Researcher: The target is an HPr-rel-A system PqqD family peptide chaperone from an unclassified Thioalkalivibrio, possibly one domain of it.

Target sequence: MSDNALQIVQGVHLRQCGEQWAAFHVGTGDTHLLDAVAGEILHCLRERGPLRRSDLSDCLEWDDAGGGPLAEWVAALLNHRLIREHVECLRGNAD

Starting nanobody, numbered sequentially: EVQLVESGGGVVQPGGSLRLSCVASRIITDFDAFAWYRQTPGNQRDWLATIRAGGRTSYADSVKGRFTVSRDNAKNTVYLQMNSLRPEDTALYYCRDMYYKYWGQGTLVTVSS

Folding the sequences together gives this model.
Amino acid sequence: MSDNALQIVQGVHLRQCGEQWAAFHVGTGDTHLLDAVAGEILHCLRERGPLRRSDLSDCLEWDDAGGGPLAEWVAALLNHRLIREHVECLRGNAD
Amino acid sequence: EVQLVESGGGVVQPGGSLRLSCVASRIITDFDAFAWYRQTPGNQRDWLATIRAGGRTSYADSVKGRFTVSRDNAKNTVYLQMNSLRPEDTALYYCRDMYYKYWGQGTLVTVSS
């Protein structure tokens, strides 16, 4: 299912400076400069926990029926390992 | 408060071209993202194109290959070049500031024979 929930990677910290954001990963030491929208995506995920793309589009207040503009930001954030897909681990009564 | 003003709409024959402009009331930079949408009466606004950091662009399938989004940060302006226009492209066209969530008033495009 292509609409798995997205979540911020553990160890990623955000700092906002005006309209610009930086994401710092404590485990790797990597720092990423982000556009304002990418920063807002990470902020939503930090505040609300895992969100499917449609819920994330709502959080961003984009009001497009398909969340159409979101895909390339999500792809970039996944590539930088700042977010990941939340994959349910099925072990019977685990969790 | 951010204002966006679209212009460049008009009446054009099928197969024609138009270039829309969206002028922002704030300084825009390579870190900003803007998008174009269109709306017909009784329907939700449909996303068409986005320009974001680094000048990266993306397009809805319905317009890919025909529409091109660009921007000129020195003029605080975002553009939508529309080629090979079809009657189904008739709509009110809006630009949107994707961070501040503001919409313009729209500019009407009519494609008719």
């Amino acid at each position: 299912m292509s609409d798995n929930a997205l979540q911020i990677v553990q160890g990623v910290h955000l700092r906002q400076c005006g309209e610009q954001w930086a994401a710092f990963h404590v485990g790797t030491g990597d720092t990423h400069l982000l556009d304002a929208v990418a920063g807002e995506i990470l902020h939503c995920l930090r505040e609300r926990g895992p969100l499917r793309r449609s819920d994330l589009s709502d959080c961003l207040e984009w009001d497009d029926a398909g969340g159409g503009p979101l895909a390339e930001w999500v792809a970039a954030l996944l590539n930088h390992r700042l977010i990941r897909e939340h994959v349910e681990c099925l072990r019977g009564n685990a969790d | 408060e951010v204002q966006l003003v679209e212009s460049g709409g008009g009446v054009v024959q099928p197969g024609g071209s138009l270039r829309l402009s969206c002028v922002a009331s704030r300084i825009i930079t390579d870190f900003d993202a803007f998008a174009w949408y269109r709306q017909t009466p009784g329907n939700q606004r449909d996303w068409l194109a986005t320009i974001r950091a680094g000048g990266r662009t993306s397009y809805a399938d319905s317009v890919k290959g025909r529409f091109t989004v660009s921007r000129d940060n020195a003029k605080n302006t975002v553009y939508l070049q529309m080629n090979s226009l079809r009657p189904e492209d008739t709509a009110l066209y809006y630009c949107r500031d994707m961070y501040y969530k503001y919409w313009g008033q729209g500019t009407l495009v009519t494609v008719s024979s």

Modeller: Every structure and outcome here is computed by a prediction model, not measured.

Researcher: The first design is Lys101His in the binder's CDR3. The lysine forms a salt bridge with target Glu40, hydrogen-bonds to the Leu60 backbone and rests against Leu60 and Trp62. What happens?

Modeller: It is predicted to be very damaging, and the model cannot place the binder with confidence. Histidine is shorter and mostly uncharged, so it probably cannot match lysine's reach toward this acidic surface.

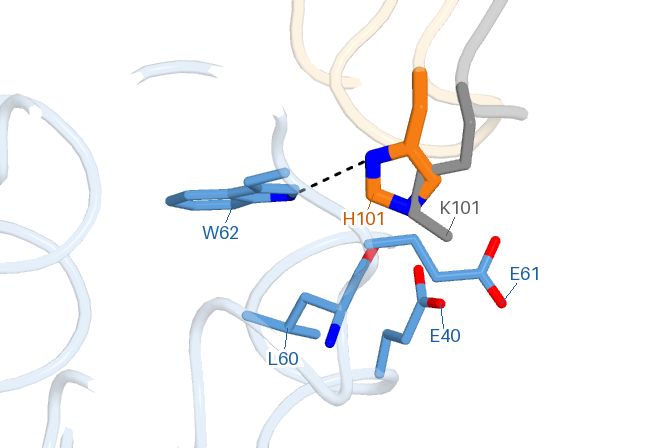
Lys101His beside target Glu40, Leu60, Glu61 and Trp62, with the old side chain gray, the new one orange and target residues blue. Here and below, any dashes link polar atoms that lie close in one sampled model; the text goes by what most predictions agree on, which may be fewer bonds.

Researcher: What about Arg52Lys in CDR2, where the arginine lies against Trp73 on a target helix?

Modeller: That is predicted to bind worse, with no reliable pose. The charge is kept, so charge alone seems insufficient. Lysine may cover the tryptophan ring less well.

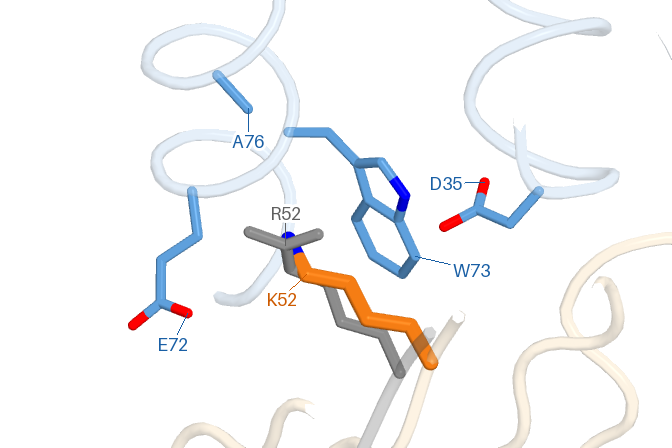
Arg52Lys near target Asp35, Glu72, Trp73 and Ala76.

Researcher: Now Phe31Pro with Lys101Leu. Phe31, in CDR1, touches target Gln20, Leu34 and Asp35 and makes a backbone hydrogen bond with Ala36. Lys101 has its link to Glu40.

Modeller: By the model, this pair is far less likely to bind, and its placement is uncertain. Proline removes an aromatic ring and the backbone NH, while leucine can form neither of lysine's polar bonds. Either could be responsible.

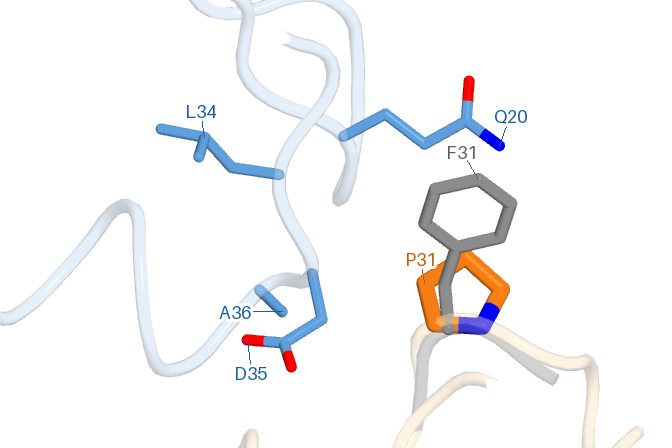
Phe31Pro, laid onto the earlier design's pose, with target Gln20, Leu34, Asp35 and Ala36.

Researcher: Take Ala33Gly with Arg96Lys. Ala33 in CDR1 touches target Trp73. Arg96 in CDR3 hydrogen-bonds to the backbone of target Glu61 and leans on Trp62.

Modeller: Together they are predicted to be damaging, and no clear binding mode emerges. Glycine gives up the methyl group facing Trp73, and lysine offers fewer hydrogen-bonding options than arginine. Their effects cannot be separated.

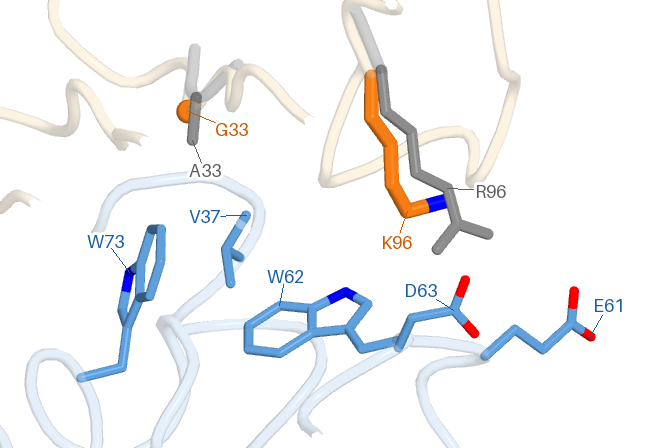
Ala33Gly and Arg96Lys among target Val37, Glu61, Trp62, Asp63 and Trp73.

Researcher: And Phe31Ser with Met98Glu? Phe31 covers target Gln20, Leu34 and Asp35. Met98, in CDR3, sits against target Trp62 and Pro69, with a backbone hydrogen bond to Trp62.

Modeller: Predicted binding is much worse, and the pose is unresolved. Both mutations replace hydrophobic side chains with polar ones, and a glutamate among nonpolar rings would probably be costly to bury.

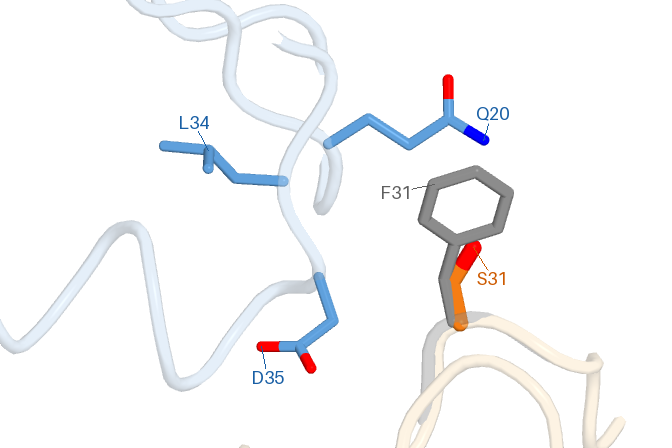
Phe31Ser, laid onto the earlier design's pose, with target Gln20, Leu34 and Asp35.

Researcher: Next is Ala33Ile with Tyr99Ile. Ala33 meets target Trp73, and Tyr99 in CDR3 lies on the target helix at Ala36 and Glu40.

Modeller: The model makes this design far less likely to bind and finds no trustworthy arrangement. Isoleucine might crowd the space alanine occupies, or fail to replace tyrosine's flat face, or both.

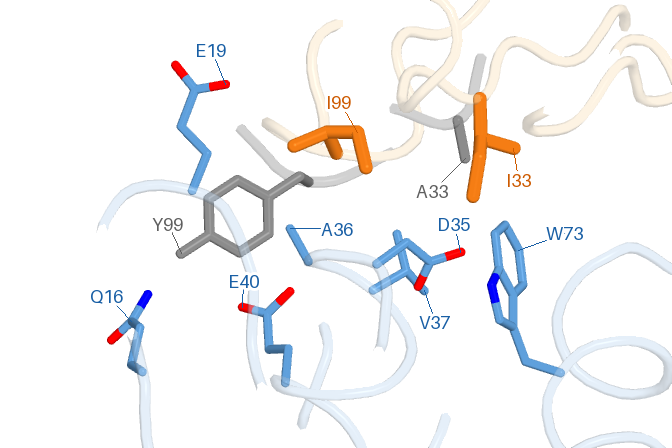
Ala33Ile and Tyr99Ile with target residues including Ala36, Val37, Glu40 and Trp73.

Researcher: How about Thr57Ile with Tyr99Glu? Thr57 in CDR2 has no consistent contact with the target, while Tyr99 touches target Ala36 and Glu40.

Modeller: The pair is predicted to be severely damaging, leaving the binder's position in doubt. I suspect the loss of the ring and a new negative charge near Glu40, though Thr57Ile may contribute.

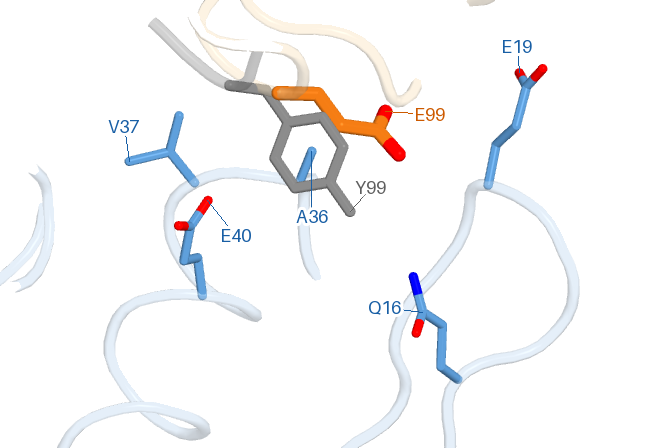
Tyr99Glu near target Gln16, Glu19, Ala36, Val37 and Glu40.

Researcher: Consider Phe31Leu with Arg52Phe. The original residues contact the target's Gln20, Leu34 and Asp35 patch and its Trp73, respectively.

Modeller: This design is predicted to bind worse, without a dependable pose. Both replacements are hydrophobic, so that property alone does not appear to suffice. Leucine may cover too little surface, or phenylalanine may be too rigid beside Trp73.

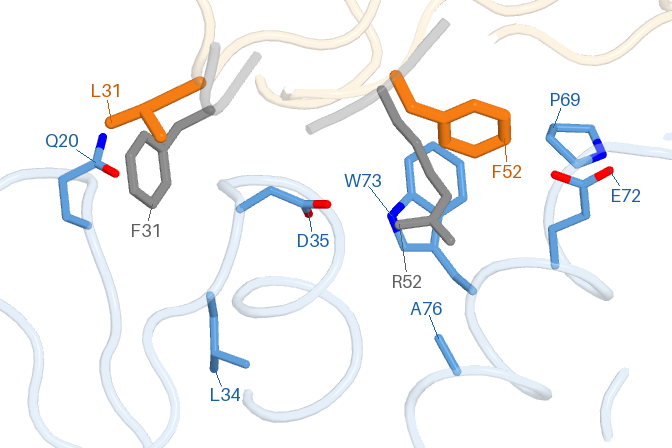
Phe31Leu and Arg52Phe with target residues including Gln20, Leu34, Asp35, Glu72 and Trp73.

Researcher: What does Thr50Lys do alone? This CDR2 threonine also touches target Trp73.

Modeller: It leaves the nanobody less likely to bind, by the model, and the complex is poorly defined. A long, charged side chain probably fits badly where a compact one meets the tryptophan.

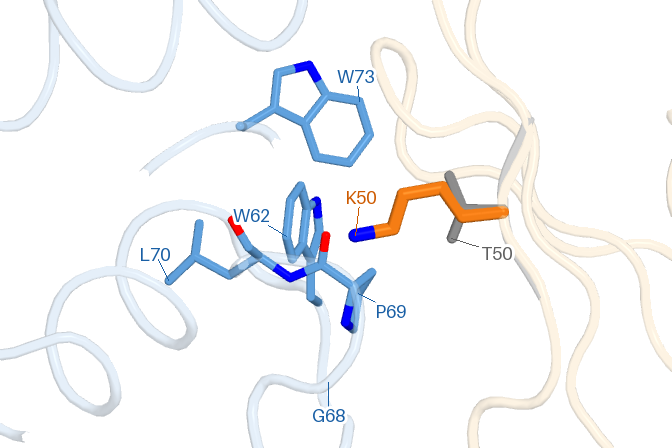
Thr50Lys, laid onto the earlier design's pose, with target Trp62, Gly68, Pro69, Leu70 and Trp73.

Researcher: Now Phe31Trp with Arg52Met, again changing the residue on target Gln20, Leu34 and Asp35 and the one on Trp73.

Modeller: These are predicted to be advantageous, and this becomes the best design so far. Trp31 keeps those three neighbours and adds target Leu33, although the backbone bond to Ala36 is not evident here. Met52 touches Glu72 as well as Trp73. A larger ring plausibly covers more of the target's strands, and a flexible, uncharged chain may mould to the helix. Neither mutation can take the credit alone.

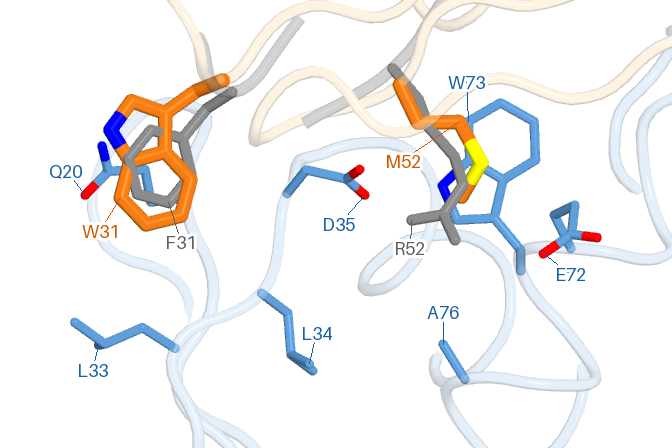
Phe31Trp and Arg52Met with target residues including Gln20, Leu33, Leu34, Glu72 and Trp73.

Researcher: Building on that, what about Met98Tyr with Tyr99Val? Met98 now touches target Trp62, Pro69 and Trp73, and Tyr99 remains on Ala36 and Glu40.

Modeller: The prediction is for much worse binding than the best design so far, with no settled pose. Tyrosine may be too bulky among the three target rings, and valine too small to cover the helix.

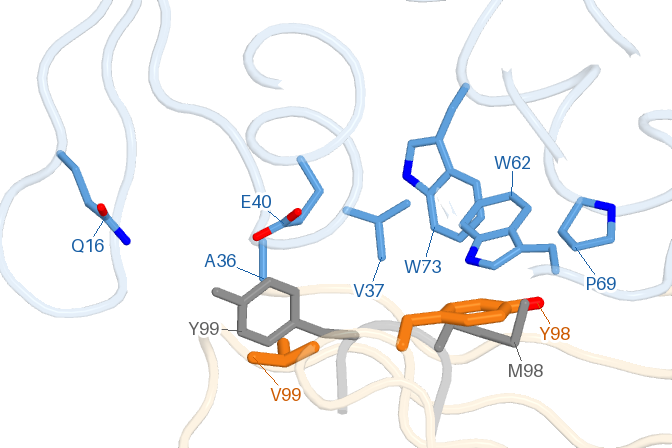
Met98Tyr and Tyr99Val with target residues including Ala36, Glu40, Trp62, Pro69 and Trp73.

Researcher: And Met52Phe with Arg96Leu? Met52 rests on target Glu72 and Trp73. Arg96 hydrogen-bonds to the backbone of target Glu61 and Trp62 and touches the latter.

Modeller: That combination is predicted to be very damaging, and the docking is unclear. Leucine cannot make those side-chain hydrogen bonds, and phenylalanine lacks methionine's flexibility. Either could matter.

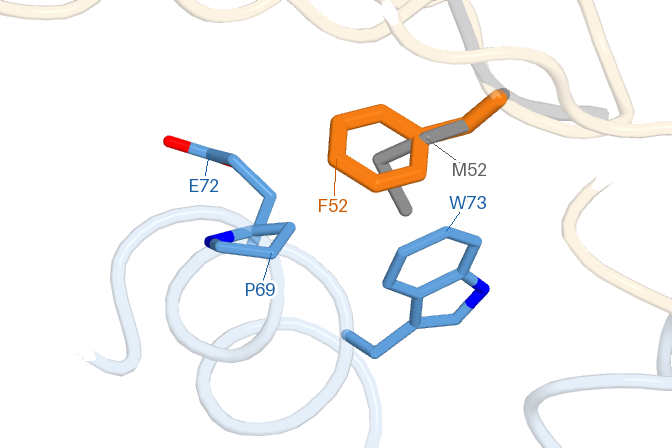
Met52Phe, laid onto the earlier design's pose, with target Pro69, Glu72 and Trp73.

Researcher: Take Ser58Ala with Tyr99Met. Ser58 in CDR2 contacts target Glu72, and Tyr99 contacts Ala36 and Glu40.

Modeller: Binding becomes far less likely, by the model, and no firm pose is found. Another design without the ring at 99 has fared badly, which suggests it matters, but losing serine's hydroxyl beside Glu72 could also hurt.

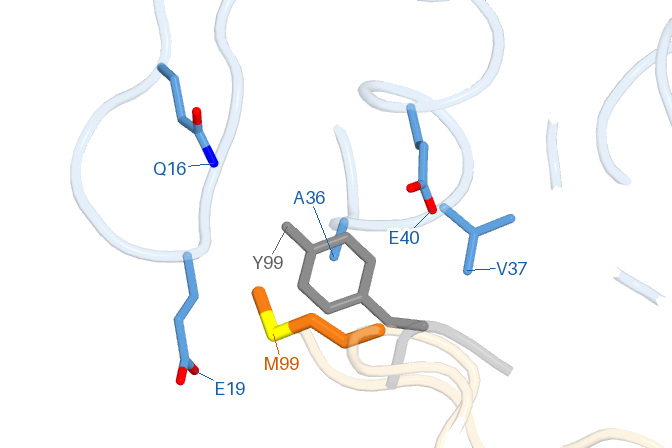
Tyr99Met near target Gln16, Glu19, Ala36, Val37 and Glu40.

Researcher: Next come Thr50Glu and Met98Val. Both original residues touch target Trp73, and Met98 also reaches Trp62 and Pro69.

Modeller: They are predicted to bind much worse, with the binder's orientation uncertain. Glutamate brings a negative charge toward a helix already carrying Glu72, and valine is probably too short to span the three rings.

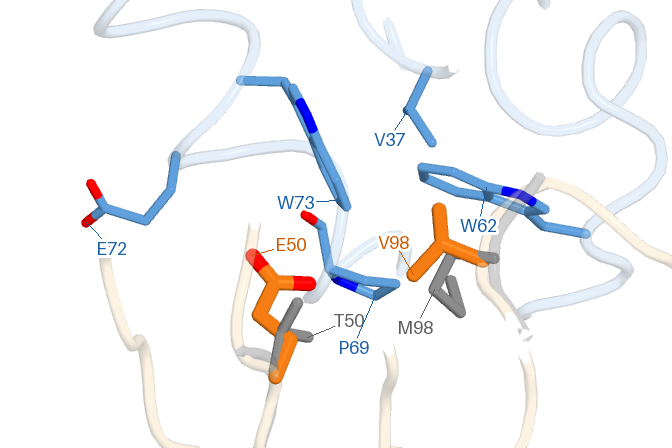
Thr50Glu and Met98Val, laid onto the earlier design's pose, with target Val37, Trp62, Pro69, Glu72 and Trp73.

Researcher: What about Thr50Pro by itself, replacing the threonine against target Trp73?

Modeller: It is predicted to bind better and joins Trp31 and Met52 in the best design so far. Pro50 touches target Pro69, Glu72 and Trp73. Nearby, the binder's framework Trp47 gains a hydrogen bond to the Gly68 backbone and a contact with Glu72, and its Ala53 gains a backbone hydrogen bond to Asp35. In exchange, Trp31 loses touch with Asp35, and Arg96 loses its bonds to the target backbone. The compact, nonpolar ring probably lets this face sit more snugly against the helix.

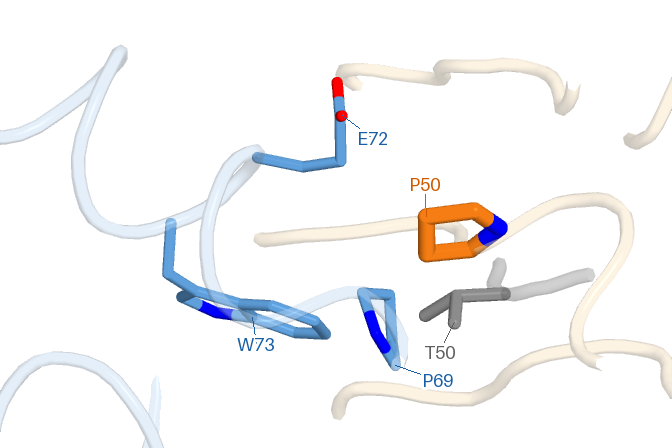
Thr50Pro against target Pro69, Glu72 and Trp73.

Researcher: From there, consider Asp32Ser in CDR1 with Thr57Ser. Neither residue has a lasting target contact now, though Asp32 lies near target Glu19 in the starting design.

Modeller: The model rates this as more likely to bind, so both serines carry into the best design so far. Ser32 hydrogen-bonds to Glu19, while Ser57 makes no consistent contact. The binder's Arg26 regains a salt bridge with Glu19, and Trp31 touches Glu19 and Asp35, although Tyr100 loses its hydrogen bond to Glu19. Removing a negative charge near that glutamate is a plausible explanation, but the two mutations are not separated.

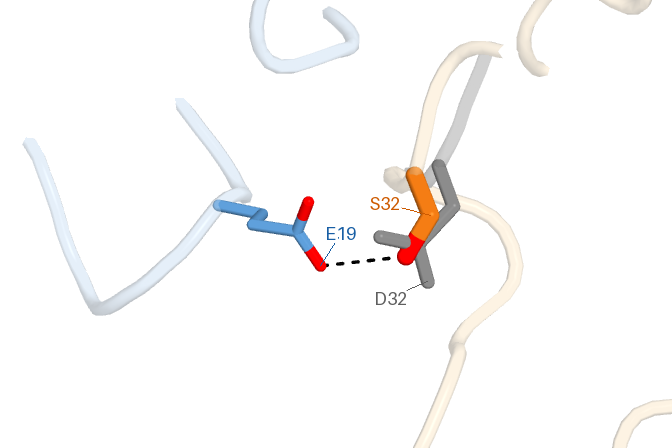
Asp32Ser beside target Glu19.

Researcher: How do Pro50Leu and Met52Phe fare? Both current residues touch target Glu72 and Trp73, and Pro50 also meets Pro69.

Modeller: They are predicted to be strongly damaging. Leu50 keeps Pro69 and Trp73 but loses Glu72, and Phe52 only grazes Asp35 and Trp73. The binder also loses the Trp31 backbone bond with Ala36, the Ala33 contact with Val37 and the Tyr37 hydrogen bond to Asp64. Its Tyr99 gains a hydrogen bond to Gln16 and its Lys101 a contact with Glu61, apparently too little to compensate. The added bulk may shift the whole binder.

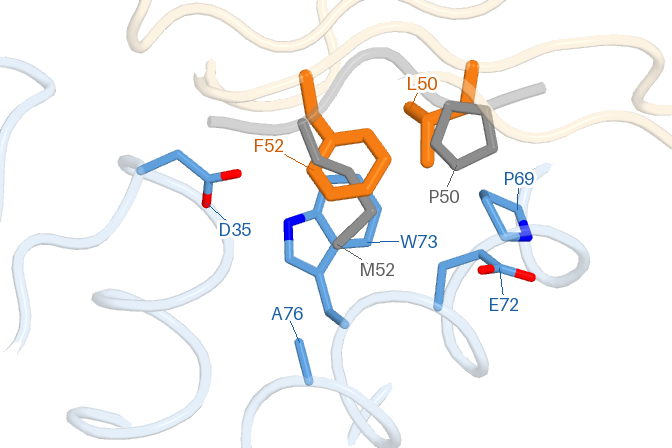
Pro50Leu and Met52Phe near target Asp35, Pro69, Glu72, Trp73 and Ala76.

Researcher: And Tyr99Pro alone, at the position lying on target Ala36 and Glu40?

Modeller: Predicted binding is far worse, and the model settles on no convincing complex. Proline removes the aromatic face and constrains the CDR3 backbone. Given the other substitutions here, the missing tyrosine side chain is probably at least part of the cause.

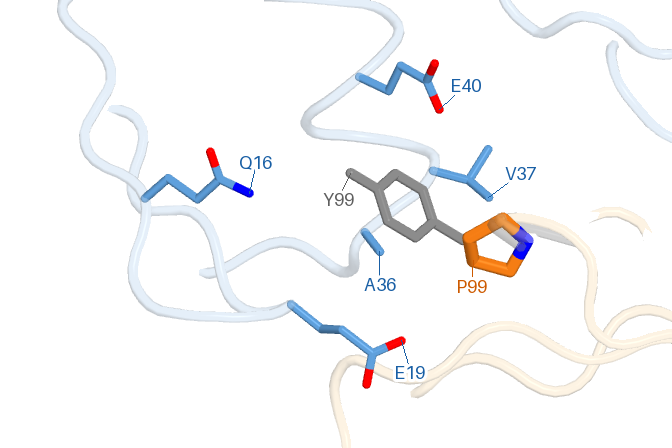
Tyr99Pro, laid onto the earlier design's pose, with target Gln16, Glu19, Ala36, Val37 and Glu40.

Researcher: Which design is best overall?

Modeller: The one carrying Phe31Trp, Asp32Ser, Thr50Pro, Arg52Met and Thr57Ser. It is predicted to bind far better than the start, and its interface is modelled with confidence.

Final sequence: EVQLVESGGGVVQPGGSLRLSCVASRIITDWSAFAWYRQTPGNQRDWLAPIMAGGRSSYADSVKGRFTVSRDNAKNTVYLQMNSLRPEDTALYYCRDMYYKYWGQGTLVTVSS

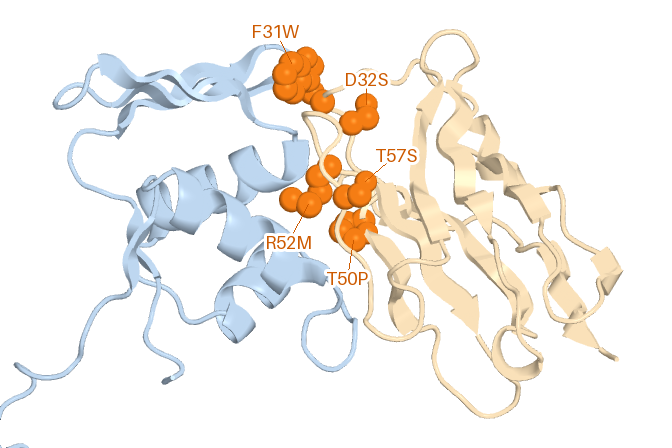
The whole final complex, with the target pale blue, the binder pale orange and side chains that differ from the start as orange spheres.

Researcher: So what does this target want from a binder?

Modeller: The predictions favor close, uncharged packing on the target helix bearing Pro69, Glu72 and Trp73. That means compact proline at binder position 50, flexible methionines at 52 and 98, and small Ala33, with Trp47 and Ser58 adding hydrogen bonds. They also favor aromatics at two positions: Trp31 over target Gln20, Leu33 and Leu34, and Tyr99 on Ala36 and Glu40.

Around these, the target's acidic loops suit positive or neutral polar partners. The binder's Arg26 and Ser32 meet Glu19, and its Arg96 and Tyr37 meet Asp64. Lys101 bonds to the target's Leu60 backbone and touches Trp62, though its starting salt bridge with Glu40 is absent from the final model.

The predictions argue against long or charged side chains at 50, lysine or phenylalanine at 52, smaller residues at 31, new negative charges near the target's glutamates, and replacing Arg96, Met98, Tyr99 or Lys101. Much of that rests on paired mutations, so the firmest guidance comes from the single ones: proline rather than lysine at 50, no lysine at 52, no proline at 99 and no histidine at 101.